# A minibinder against trimethylguanosine synthase

The starting design was a 74-residue minibinder that lay against a trimethylguanosine synthase from Agaricomycotina, mainly through its first strand and first helix. Every structure and binding effect described here was computed rather than measured.

Target sequence: MPENTDDGPATGSVQSATTDASHPSHRNKRRKVETPDQEVNKYDASHLVPRYTDQSEVPEHLRKYFSQRTRYFSLYDNGCLLDEEGWYSVTPEKMADQIAERCRCDTILDAFCGVGGNAIAFAKTCNRVIALDTSPVRLALARHNAAVYGVADRIEFILADYLDFARSYINRSPSSRRIDVVFLSPPWGGPAYLLGSPTKGSAESTEEQQHPEYSLSSILPIPGDELFRLSRGISRNIAYFLPRNSNLSEISALVPSEKDGDPEAEKVEIEEEWMGNKLKALTCYFGGLAGGQEHLF

Starting binder: MDFDDYVTLKIDVQAPGEEALSILRLLRELFASDEEEEEDFEELEEKAEEAAEEGKDVRLIMELEQEVEDEDEE

The binder's first strand ran along target Ile158, Leu159 and the helix spanning Asp164 to Asn171. Its first helix covered target Ile130, Glu156 and Tyr169, while its second strand reached target Asn171 and Arg172. Each trial modified the working design, the best-ranked sequence at that point.

## The central surface and its rim

Trial 1 combined T8E and F31Q and was computed to be strongly unfavorable. Binder Thr8 had only grazed target Asp164, whereas Phe31, on the first helix, had nestled among target Phe165, Ser168, Tyr169 and Arg172. The variant could not be placed reliably. Losing the aromatic ring may explain this, but so may putting a carboxylate near Asp164.

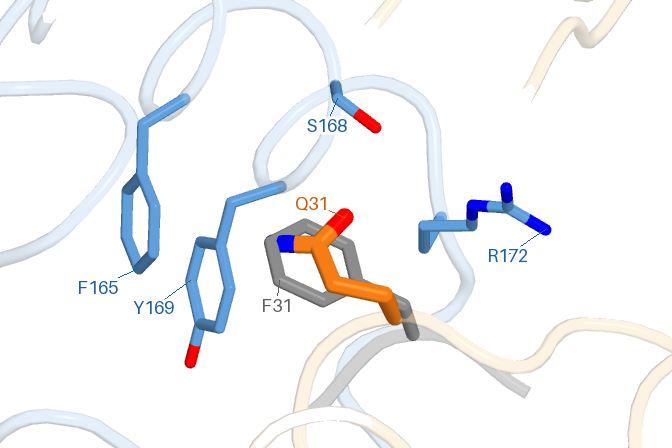
F31Q overlaid on the earlier pose beside target Phe165, Ser168, Tyr169 and Arg172, with the old side chain gray, the new one orange and target residues blue. Here and below, any dashes link polar atoms that lie close in one sampled model; the description keeps to bonds found in a majority of the models.

In trial 2, Q66F ranked about level with the working design and was not kept. On the binder's second strand, Gln66 had touched target Asn171 and hydrogen-bonded to Arg172. In a shifted pose, phenylalanine lay against target Ser168 and Arg172, perhaps making up in packing for the lost bond.

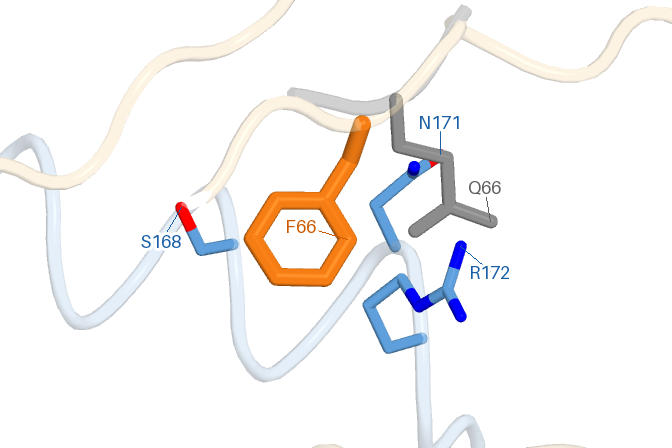
Q66F beside target Ser168, Asn171 and Arg172.

L26I, in trial 3, was predicted to be harmless but no gain, so leucine stayed. As the binder shifted, isoleucine preserved the first helix's contacts with target Ile130 and Glu156 and also reached Arg128. The site apparently accepted either aliphatic shape.

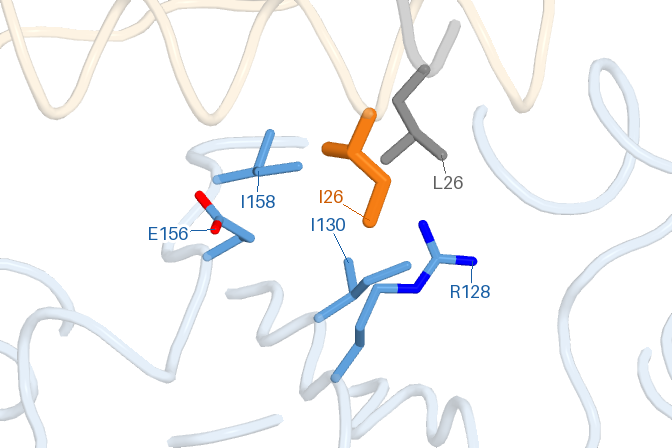
L26I with target Arg128, Ile130, Glu156 and Ile158.

Predicted affinity decreased sharply in trial 4, which paired L9N with L26F. Binder Leu9, on the first strand, had rested on target Asp164, Phe165 and Ser168, and the variant had no dependable binding mode. Asparagine may have been too polar beside Phe165, or phenylalanine too bulky beside target Ile130.

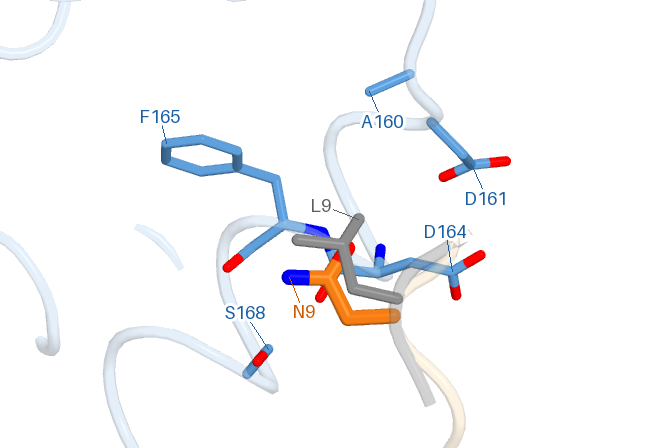
L9N overlaid on the earlier pose near target Asp164, Phe165 and Ser168.

Trial 5 tested F31Y alone, which ranked worse. The binder's position became uncertain although only a hydroxyl had been added, suggesting that the site beside target Phe165 and Tyr169 accommodated polar groups poorly.

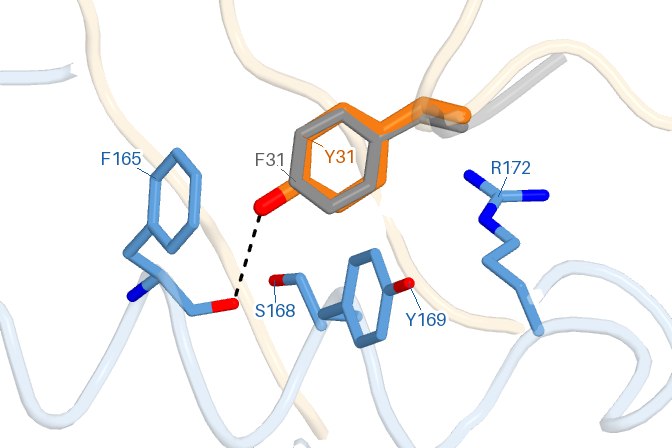
F31Y among target Phe165, Ser168, Tyr169 and Arg172.

Combining F31Y with E67D in trial 6 was predicted to be severely damaging. Binder Glu67, on the second strand, had hydrogen-bonded through its backbone to target Asn171. Aspartate could in principle do the same, and with no trustworthy pose the larger penalty went unexplained.

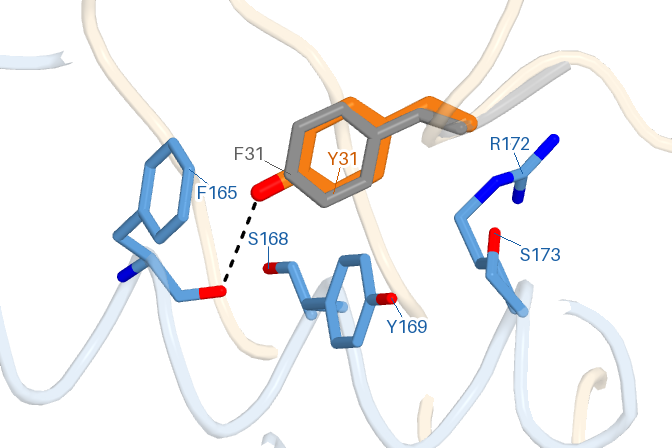
F31Y with target Phe165, Tyr169, Arg172 and Ser173.

Trial 7 introduced E29D, which left predicted affinity essentially unchanged and was not adopted. The salt bridge from this first-helix position moved from target Arg128 to Arg178, and binder Gln66 lost its hydrogen bond to target Arg172. With several arginines nearby, either acid could apparently find a partner.

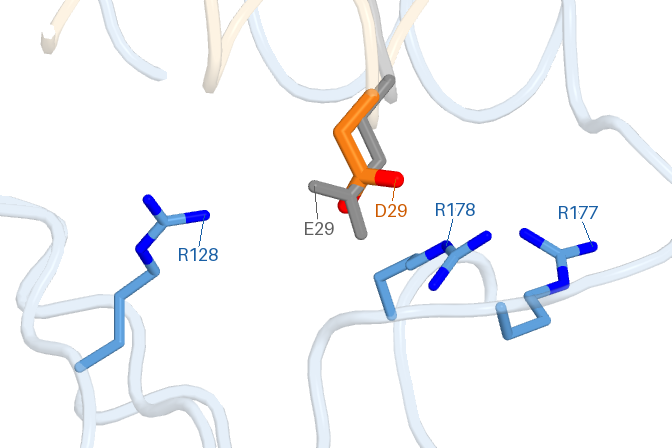
E29D near target Arg128, Arg177 and Arg178.

## The target's strand edge and flanking loops

D12E, in trial 8, was computed to be favorable and entered the working design. Binder Asp12 had simply leaned on target Leu159. Glutamate kept that contact and added a hydrogen bond between the two backbones, while the shift brought binder Glu19 against target Tyr43. Glutamate suits strand geometry better than aspartate, which may have helped the chains pair.

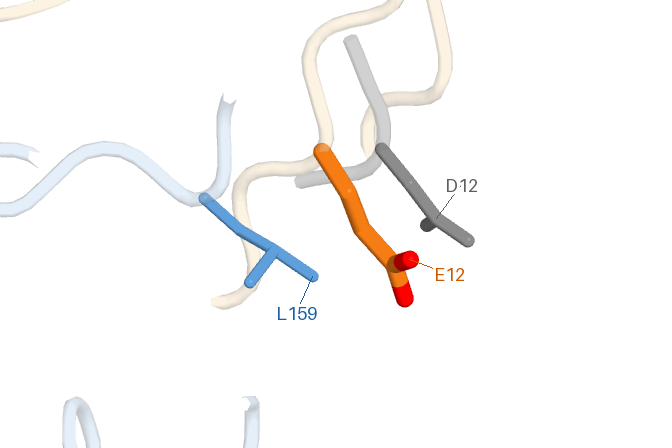
D12E next to target Leu159.

With I23T and E69R together in trial 9, predicted affinity increased, and both were retained. On the first helix, threonine kept isoleucine's packing against target Glu156 and Ile158 and added hydrogen bonding to Glu156. In the binder's tail, Glu69 had lacked a lasting partner, whereas arginine donated hydrogen bonds to the backbone of target Ile170 and Asn171. Binder Leu27 also settled onto target Ile158. Either change could have supplied the gain.

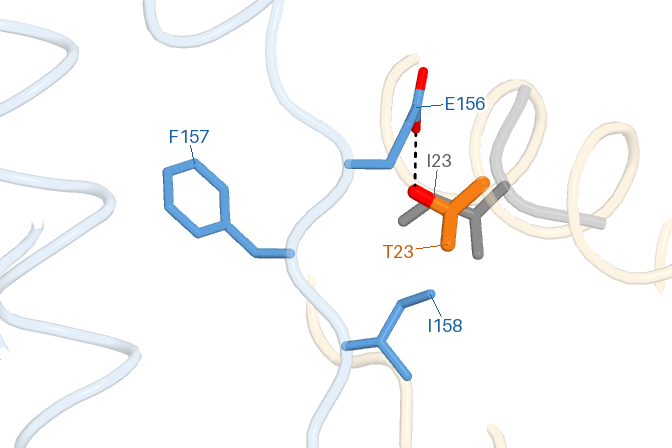
I23T beside target Glu156, Phe157 and Ile158.

Trial 10 joined E19D to S33E, a pair that ranked better and was carried forward. On the binder's first helix, aspartate kept the hydrogen bond to target Tyr43 but gave up a salt bridge that Glu19 had by then formed with Lys42. In the following binder loop, Ser33 had hydrogen-bonded to target Arg172; glutamate instead lay along that arginine and bonded to the backbone of Ser173. An acid plausibly suited these basic surroundings, though its contribution was not isolated.

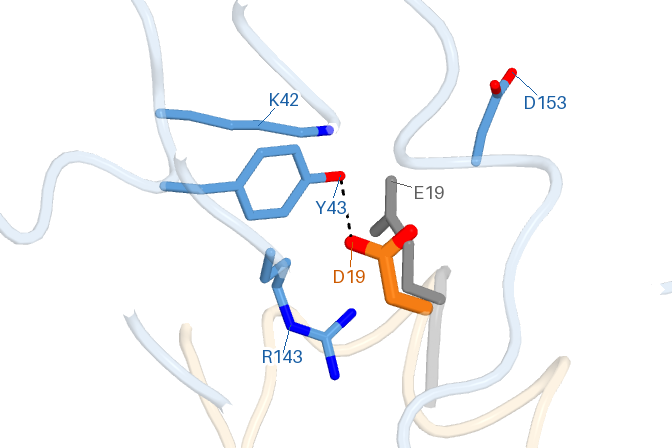
E19D with target Lys42, Tyr43, Arg143 and Asp153.

## The binder's strands and helices

In trial 11, Q66L was predicted to be very harmful. Leucine still touched target Arg172 but lost glutamine's hydrogen bond to it and the contact with Asn171. Binder Arg69 also lost backbone hydrogen bonding with target Asn171. Since phenylalanine had been tolerated in an earlier design, polarity alone seemed an incomplete explanation; leucine may have offered neither a hydrogen bond nor a flat face for the arginine.

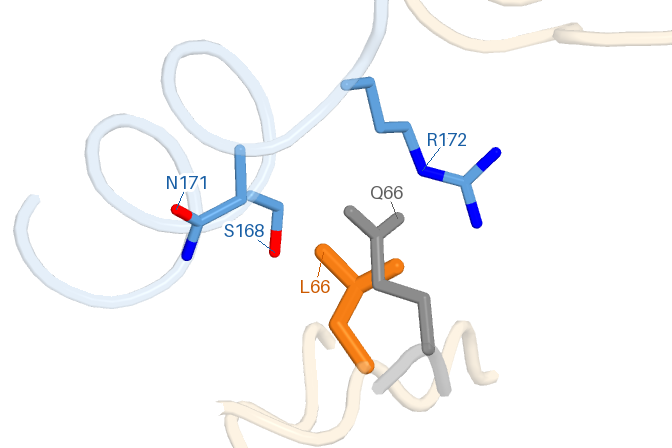
Q66L beside target Ser168, Asn171 and Arg172.

D19E with L26E, in trial 12, ranked far worse. No convincing complex emerged. The first change restored a residue that earlier working designs had carried near target Tyr43, so the likelier cause was the second, which put a negative charge against hydrophobic Ile130 and acidic Glu156 of the target.

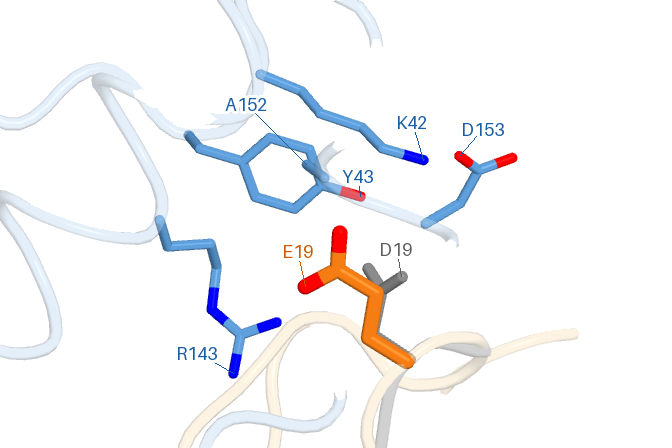
D19E overlaid on the earlier pose near target Lys42, Tyr43 and Arg143.

The pairing of I11F and L24I in trial 13 was predicted to be advantageous, and both joined the working design. Binder Ile11, on the first strand, by now only brushed target Ile158 and Leu159, whereas phenylalanine packed against Ile158. Position 24, on the first helix, made no persistent target contact with either residue. The larger ring probably filled a gap, but an indirect effect of L24I remained possible.

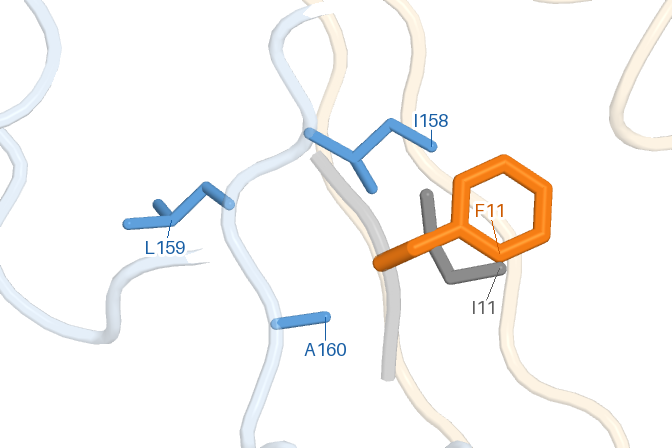
I11F beside target Ile158, Leu159 and Ala160, with the old binder overlaid on the new pose.

Trial 14 made E37W and E63S, and predicted affinity decreased. Binder Glu37, on the second helix, had formed salt bridges with target Lys29 and Arg172, while tryptophan scarcely reached Ser168. Binder Glu63, on the second strand, had paired its backbone with target Lys32, and serine lost that contact. Binder Leu9 also left target Asp164 and Phe165. Removing acids from beside a basic segment was a plausible cause, though the changes were not tested separately.

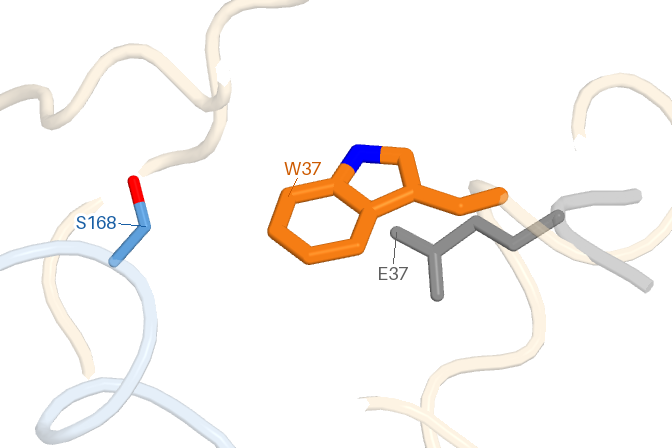
E37W near target Ser168, with the old binder overlaid on the new pose.

## The interface as a whole

The best design came from trial 13 and ranked far better than the start, with a confidently modelled interface. It carried I11F, D12E, E19D, I23T, L24I, S33E and E69R.

Final binder: MDFDDYVTLKFEVQAPGEDALSTIRLLRELFAEDEEEEEDFEELEEKAEEAAEEGKDVRLIMELEQEVRDEDEE

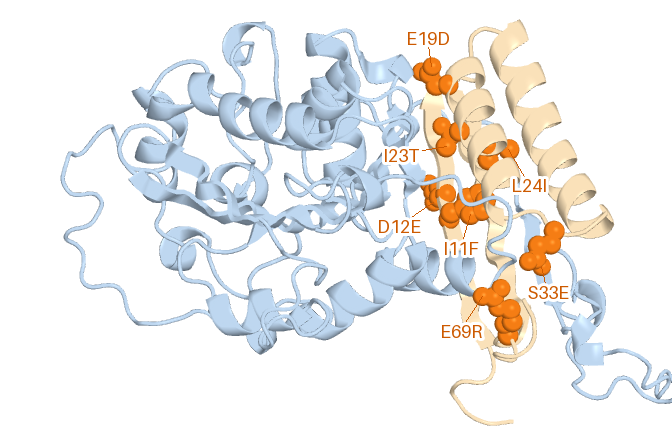
The final complex, with the target pale blue, the binder pale orange and side chains differing from the start as orange spheres.

The predictions favored a nonpolar center: binder Phe31 and Leu9 against target Phe165, leucine or isoleucine at position 26 against target Ile130, and Phe11 on target Ile158. Around it, they favored binder Glu12 pairing with the backbone of target Leu159, Thr23 bonding to target Glu156, and Gln66 and Arg69 engaging target Asn171. Acids at binder positions 29, 33 and 37 complemented the target's arginines and lysines, while the binder's second strand paired with the target backbone from Asn28 to Glu34.

The clearest changes to avoid were tyrosine at binder position 31 and leucine at 66. On evidence from paired changes only, the predictions also disfavored polar residues at 9 or 31, an acid or aromatic ring at 26, and loss of the glutamates at 37 and 63.